Student: What surface does this antibody Fv cover on its target, a DUF5839 family protein from Liquorilactobacillus hordei?

Target: MYTSINTILAKHLANDKIYMWFIPKGIGRSRAKIGKIAYVATTHGTKTVKIVGVANVKHASKKFKNVFKILD

Starting heavy (VH) and light (VL) chains: VH: QVQLVQSGAEVKKPGASVKVSCKASGYTFTDYFLHWVRQAPGQGLEWMGYILALNGYIEYNQKFKDRVTMTRDTSTSTVYMELSSLRSEDTAVYYCARLSGDGSPRSYWGQGTLVTVSS VL: DVVMTQSPLSLPVTLGQPASISCRSSQSFVAYDGNTYLHWFQQRPGQSPRRLIYKVSDRVSGVPDRFSGSGSGTDFTLKISRVEAEDVGVYYCSQSSLEPYTFGGGTKVEIK

Folding the sequences together gives this model.
């Protein structure tokens, strides 16, 4: 079973495609729940996304850009 | 090229259920939400909800939450919408749609499935 | 719910003349990212809808430049600068900023 998560699956607002972002340690991985809003890094700066899933992905920090904040 | 192909027209009696299918091709099915939108004869469009193909995450329009069930089968790249306790006002064309993605605002719609509810 | 009200319901237009369709919302619908996700769809007779305009004014690739969208707050407009025969159909505004997503009642454009 997963004992920790390190990745969100999320969508940009008004967009049907999902993407993945790495959750750095120390920003509150326990707040990463379906329905929550997060601020994430993209090639176009910080963007707002809706969390639609979570995962534990091997080497996620090398594969995905970072989550900056998960809103309450 | 993205295609959404829906099951054929159905005729139902009040109180029955209907299950409409939408088979997707031309893109990575598990990466996208698909929406269901209906259109009663001579009327406008009404959003019913969406489902994420990967994990089955759903949002329903509250109007339908007690009667609609959306599911998917990743092995066949197919989503389903089931509407129960049918009434005459449920007579409509039901569309599945992928409304945007990959930075593109282009929408892709199925051909529509006419469901007729009559006594 | 955000109620989207379109006017006119029916819009007969002479070929080559402009057309203007109004969409008014019952409330502001700004998404968490500060954007207004107001869209315009076209449904030609016997066809599925297709999106013309995304996020108030962004034309979808392949949509002729005679279609333009504008507006802010609760008031939005779709304009067709010179109507062509292929523009016959029903036009819908929609919003996807707030759930449930909602559509306007439609404006039927027809040639006189």
């Amino acid at each position: 079973m997963y004992t920790s998560i390190n990745t969100i699956l999320a969508k940009h607002l008004a967009n049907d495609k999902i993407y993945m972002w790495f959750i750095p340690k120390g920003i509150g991985r326990s707040r990463a729940k379906i329905g929550k809003i997060a601020y994430v890094a993209t090639t176009h700066g910080t963007k707002t996304v809706k969390i639609v899933g979570v995962a534990n992905v091997k080497h996620a920090s090398k594969k995905f850009k970072n989550v900056f904040k998960i809103l309450d | 090229q993205v295609q959404l192909v829906q099951s054929g027209a159905e005729v139902k009696k009040p109180g029955a259920s209907v299950k409409v299918s939408c088979k997707a091709s031309g893109y990575t099915f598990t990466d996208y939400f698909l929406h269901w939108v209906r259109q009663a004869p001579g009327q406008g469009l009404e959003w019913m909800g969406y489902i994420l193909a990967l994990n089955g995450y759903i949002e329903y329009n509250q109007k339908f939450k007690d009667r609609v069930t959306m599911t998917r089968d990743t092995s066949t790249s197919t989503v389903y919408m089931e509407l129960s306790s049918l009434r005459s006002e449920d007579t409509a064309v039901y569309y599945c749609a992928r409304l945007s993605g990959d930075g593109s605002p282009r929408s892709y719609w199925g051909q529509g499935t006419l469901v007729t509810v009559s006594s | 719910d955000v109620v989207m009200t379109q006017s006119p319901l029916s819009l007969p237009v002479t070929l080559g003349q402009p057309a203007s369709i109004s969409c008014r919302s019952s409330q502001s619908f700004v998404a968490y990212d500060g954007n207004t996700y107001l869209h315009w769809f076209q449904q030609r007779p016997g066809q599925s809808p297709r999106r013309l305009i995304y996020k108030v004014s962004d034309r979808v690739s392949g949509v002729p430049d005679r279609f333009s969208g504008s507006g802010s707050g609760t008031d939005f407009t779709l304009k067709i600068s010179r109507v062509e025969a292929e523009d016959v159909g029903v036009y819908y505004c929609s919003q996807s900023s707030l759930e449930p997503y909602t559509f306007g009642g439609g404006t039927k454009v027809e040639i006189k």

Tutor: It covers the target loop from Leu13 to Ile18 and nearby strand residues, including Lys11, Ile37, Lys50 and Val52. Numbering is sequential along each chain. All structures and binding effects here are predicted from computer models, not measured.

Student: What happens with heavy tyrosine 32 to serine?

Tutor: Predicted affinity is far lower. This CDR-H1 ring rests against the target's Asp16 and Lys17, and with serine no reliable complex emerges. Serine is probably too small to support that loop.

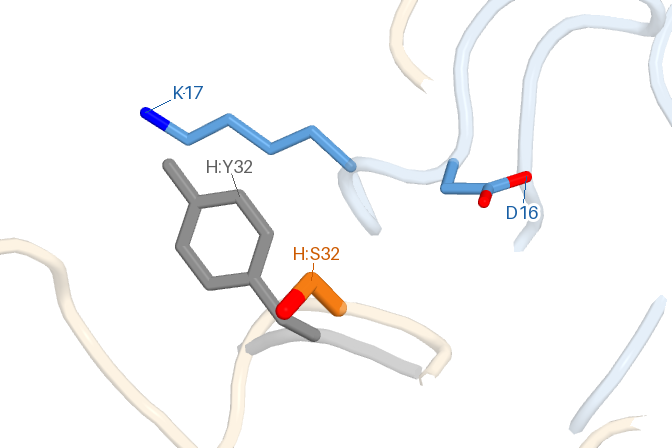
Heavy tyrosine 32 to serine near target Asp16 and Lys17, with the old side chain gray, the new one orange and target residues blue. Throughout, dashed lines are the polar contacts of just the one model drawn; the description keeps to bonds found in a majority of the models.

Student: And light tyrosine 101 to phenylalanine, in CDR-L3?

Tutor: It is predicted to weaken binding greatly. Tyrosine only grazes the target's Lys11, yet without its hydroxyl the antibody cannot be placed with confidence. So faint a contact does not explain the loss.

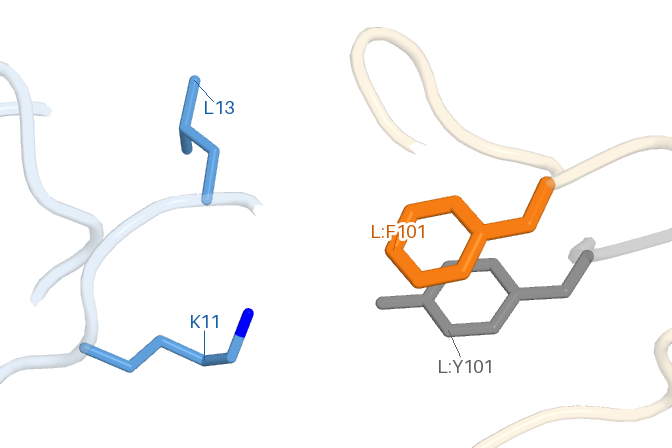
Light tyrosine 101 to phenylalanine near target Lys11 and Leu13.

Student: What about heavy proline 105 to tyrosine, in CDR-H3?

Tutor: It comes out ahead in the prediction and becomes the parent sequence, the best so far and the base for further mutations. Proline has no lasting target contact, whereas tyrosine brushes Leu13 and Ala14. Heavy Ser100 also bonds to the backbone of the target's Asp16 through its side chain instead of its backbone. Extra coverage or a resettled loop may help.

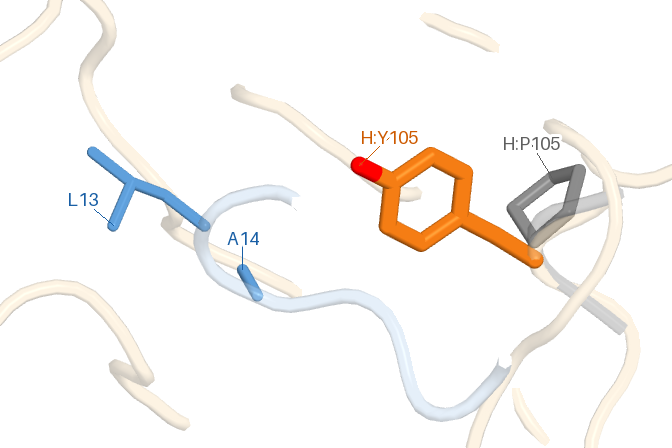
Heavy proline 105 to tyrosine near target Leu13 and Ala14.

Student: Suppose heavy serine 100 to threonine is paired with heavy tyrosine 105 to lysine?

Tutor: Predicted affinity is lower. Serine's hydroxyl hydrogen-bonds to the target backbone at Ala14 and Asp16, while threonine leans on Ala14 and Asn15 and bonds to Asp16 only through its backbone. Lys105 loses tyrosine's faint contacts. Either mutation could be responsible.

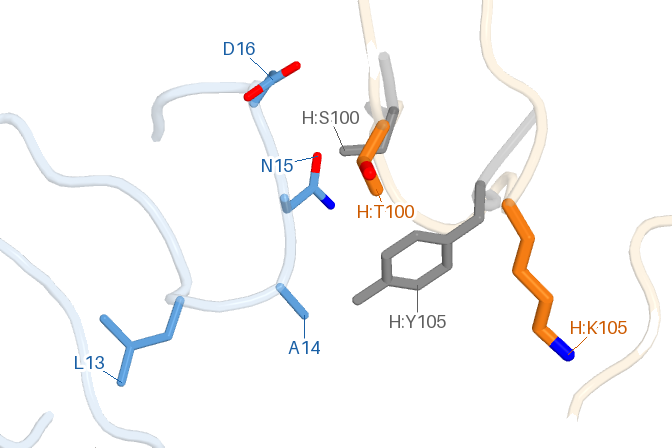
Heavy serine 100 to threonine and tyrosine 105 to lysine near target Leu13 through Asp16.

Student: And heavy serine 100 to threonine alone?

Tutor: That is also predicted to weaken binding. Threonine keeps the hydrogen bonds to the target's Asp16 but loses the bond to Ala14. Its extra methyl may fit poorly so close to the target backbone.

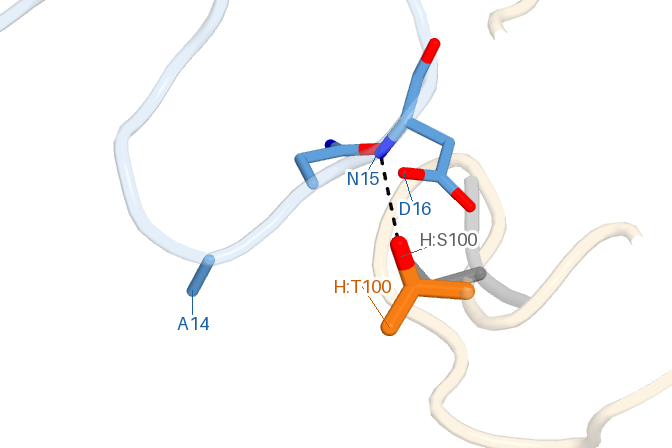
Heavy serine 100 to threonine near target Ala14, Asn15 and Asp16.

Student: How does heavy phenylalanine 33 to asparagine fare?

Tutor: It falls behind in the prediction. The CDR-H1 ring lies against the target's Lys11, Asp16, Ile18 and Val52. Asparagine keeps the backbone bond to Asp16 and adds a side-chain bond, but leaves the other residues. Heavy Tyr50 now meets target Lys11 and light Asp33 meets target Thr48, apparently without making up for the lost nonpolar contact.

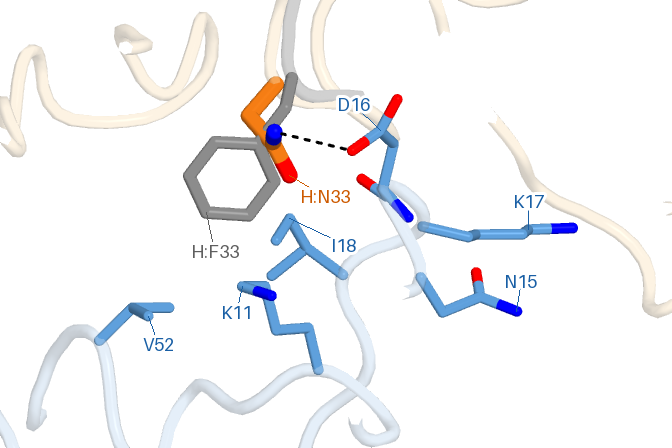
Heavy phenylalanine 33 to asparagine near target Lys11, Asp16, Ile18 and Val52.

Student: What about light alanine 31 to lysine, in CDR-L1?

Tutor: It is predicted to be harmless but no real gain, so the parent sequence stays. Lysine sits more fully against the target's Leu13 than alanine does, and heavy Tyr50 and light Tyr101 engage target Lys11. However, light Asp33 loses its Leu13 contact, so the changes may cancel.

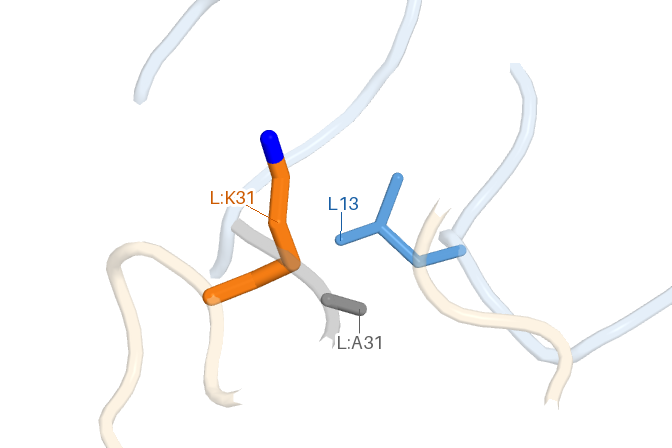
Light alanine 31 to lysine near target Leu13.

Student: And heavy leucine 54 to arginine, in CDR-H2?

Tutor: It is predicted to strengthen binding greatly and joins the parent sequence. Leucine hardly reaches the target's Leu9 and Ile18, while arginine lies against both. No salt bridge appears, so the benefit probably comes from reach: arginine's long hydrocarbon stem can cover nonpolar residues while its charged tip stays in water.

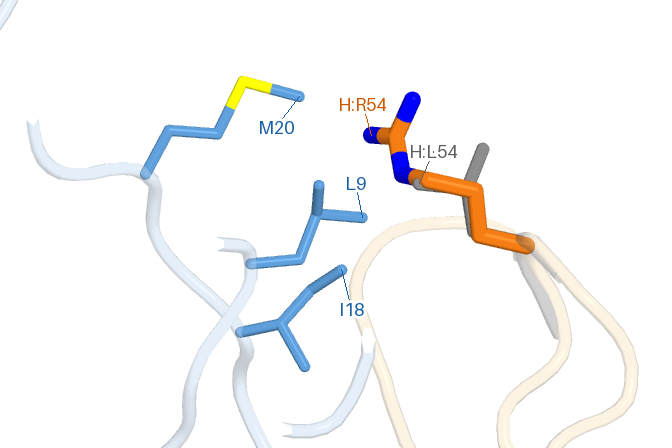
Heavy leucine 54 to arginine near target Leu9, Ile18 and Met20.

Student: What does heavy leucine 52 to valine do in the same loop?

Tutor: Predicted affinity is much lower. Leucine nestles against the target's Ile18 and Val52, and the mutant yields no trustworthy binding arrangement. Valine is also hydrophobic, but its shorter, beta-branched shape may not fill the space.

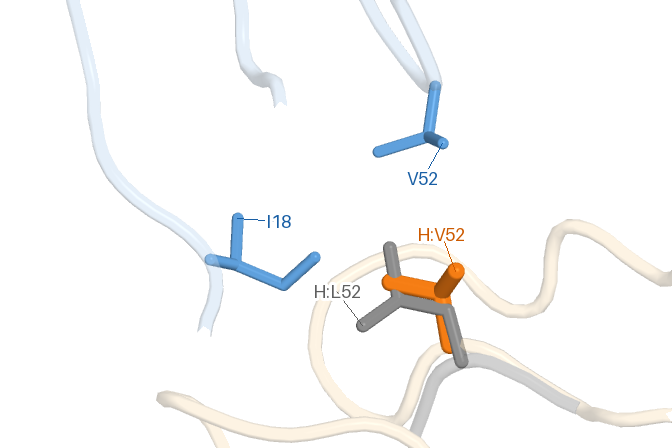
Heavy leucine 52 to valine near target Ile18 and Val52.

Student: What about heavy histidine 35 to lysine?

Tutor: It is predicted to be very harmful. Histidine touches and hydrogen-bonds to the target's Asp16, and lysine forms a salt bridge instead. Heavy Ser100 gains a backbone bond to Asp16, but heavy Tyr50 loses a hydrogen bond to target Lys50. Burying a flexible, charged side chain may cost more than the salt bridge repays.

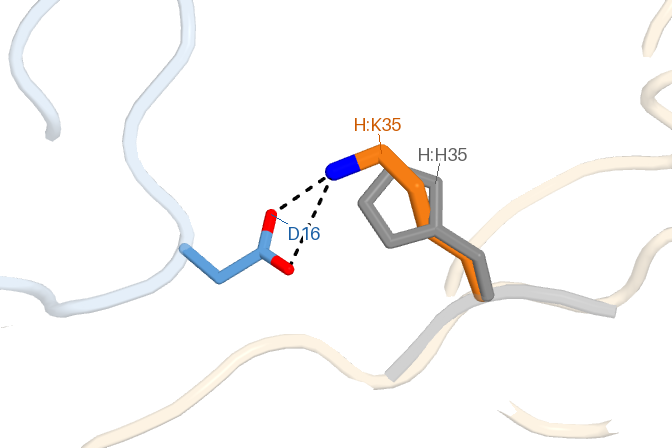
Heavy histidine 35 to lysine near target Asp16.

Student: And light tyrosine 101 to arginine?

Tutor: It comes out behind in the prediction. Tyrosine skims the target's Lys11 and Ala14, but arginine retains only Ala14, and heavy Tyr50 again loses its bond to target Lys50. Since phenylalanine also does poorly, the ring and hydroxyl may both matter, though the contacts leave the reason unclear.

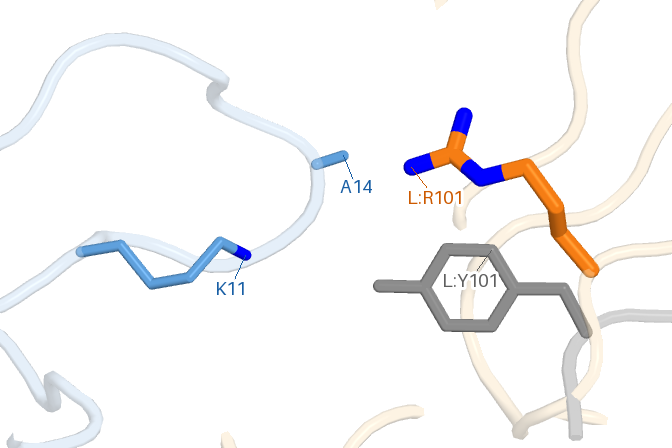
Light tyrosine 101 to arginine near target Lys11 and Ala14.

Student: What if light tyrosine 32 to arginine comes with light serine 96 to alanine?

Tutor: Predicted affinity is higher, and both mutations enter the parent sequence. In CDR-L1, arginine rests on the target's Ile37 as tyrosine does. In CDR-L3, alanine keeps serine's glancing contact with target Ala14. These unchanged contacts do not explain the gain, and neither mutation can be credited alone.

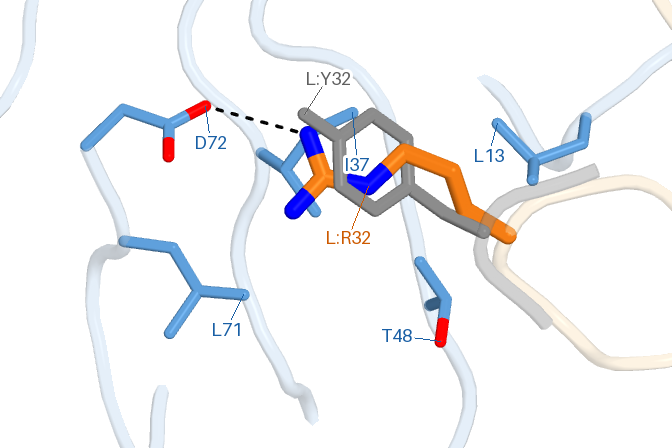
Light tyrosine 32 to arginine near target Leu13, Ile37 and Thr48.

Student: How about heavy leucine 52 to phenylalanine?

Tutor: It lands far behind in the prediction. The ring keeps leucine's contacts with the target's Ile18 and Val52 and adds Leu9. But heavy Arg54 loses its packing against target Ile18, as does heavy Asp102 against target Lys17. Together with the valine trial, this suggests a space closely matched to leucine, where extra bulk displaces neighbours.

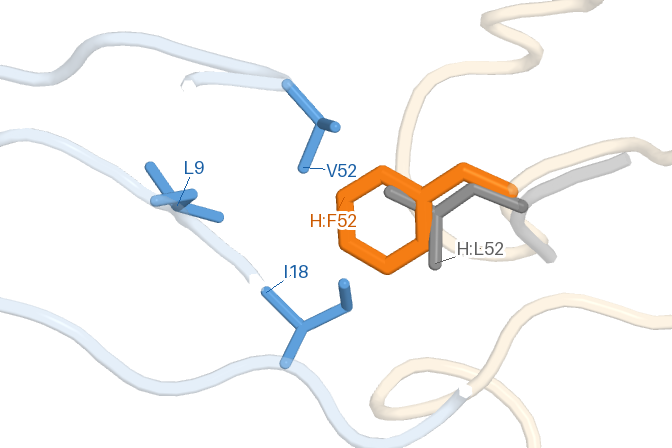
Heavy leucine 52 to phenylalanine near target Leu9, Ile18 and Val52.

Student: And heavy serine 100 to threonine with heavy glycine 101 to aspartate?

Tutor: The pair is predicted to be harmful. Threonine presses against the target's Asn15 and Asp16 but loses serine's side-chain bond to the Asp16 backbone. Glycine grazes target Asn15 and Lys17, aspartate only Asn15, and no salt bridge forms. Threonine is unfavorable alone in an earlier parent sequence, so aspartate's share is uncertain.

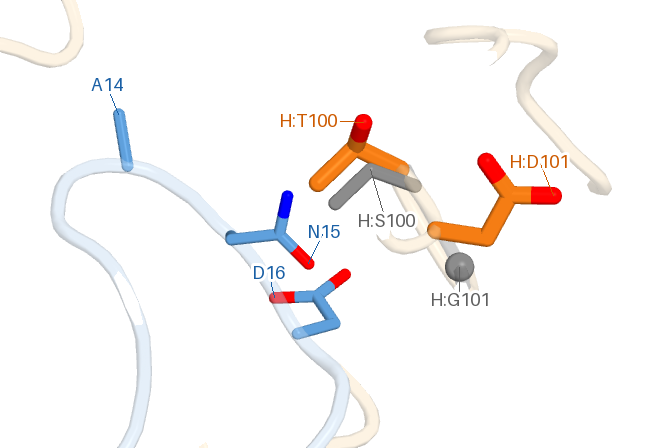
Heavy serine 100 to threonine and glycine 101 to aspartate near target Ala14, Asn15 and Asp16.

Student: What about heavy tyrosine 32 to histidine with heavy leucine 52 to phenylalanine?

Tutor: Together they are predicted to weaken binding sharply. In the parent sequence, tyrosine contacts the target's Asp16 and Lys17, and leucine its Ile18 and Val52. The mutant gives no dependable complex to compare. Phenylalanine alone already carries a large predicted penalty, so histidine's effect is unknown.

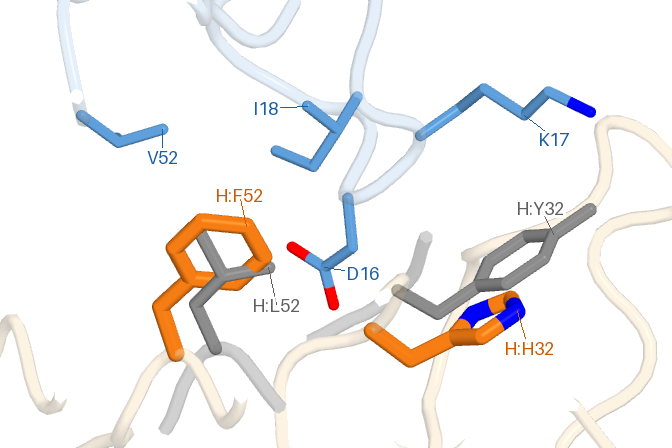
Heavy tyrosine 32 to histidine and leucine 52 to phenylalanine near target Asp16, Lys17, Ile18 and Val52.

Student: Which design is best overall?

Tutor: It combines heavy proline 105 to tyrosine, heavy leucine 54 to arginine, light tyrosine 32 to arginine and light serine 96 to alanine. Its interface is modelled with confidence, and its predicted affinity is far higher than at the start.

Final sequences: VH: QVQLVQSGAEVKKPGASVKVSCKASGYTFTDYFLHWVRQAPGQGLEWMGYILARNGYIEYNQKFKDRVTMTRDTSTSTVYMELSSLRSEDTAVYYCARLSGDGSYRSYWGQGTLVTVSS VL: DVVMTQSPLSLPVTLGQPASISCRSSQSFVARDGNTYLHWFQQRPGQSPRRLIYKVSDRVSGVPDRFSGSGSGTDFTLKISRVEAEDVGVYYCSQASLEPYTFGGGTKVEIK

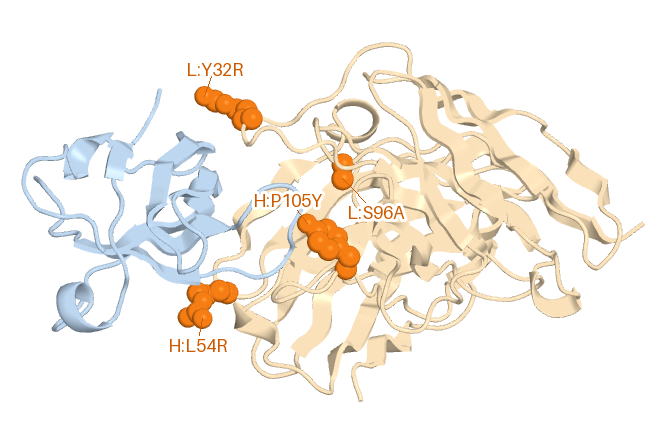
The whole final complex, with the target pale blue, the binder pale orange and side chains that differ from the start as orange spheres.

Student: So what does this target want from a binder?

Tutor: Around the target's Asp16, the predictions favor aromatic rings at heavy Tyr32 and Phe33, with compact hydrogen bonders at heavy His35 and Ser100. Over the target's nonpolar Leu9, Ile18 and Val52, they favor leucine's shape at heavy 52 and arginine's reach at heavy 54. They also prefer tyrosine at heavy 105 and light 101, and light Arg32 and Ala96 as a pair.

Salt bridges from heavy Asp102 to target Lys17, and from heavy Glu59 and light Glu99 to target Lys50, appear in both starting and final designs, though no trial mutates those residues. The predictions argue against swapping the heavy CDR-H1 rings for small polar residues, resizing heavy Leu52, branching heavy Ser100, or putting lysine at heavy 35 merely to pair with the target's Asp16.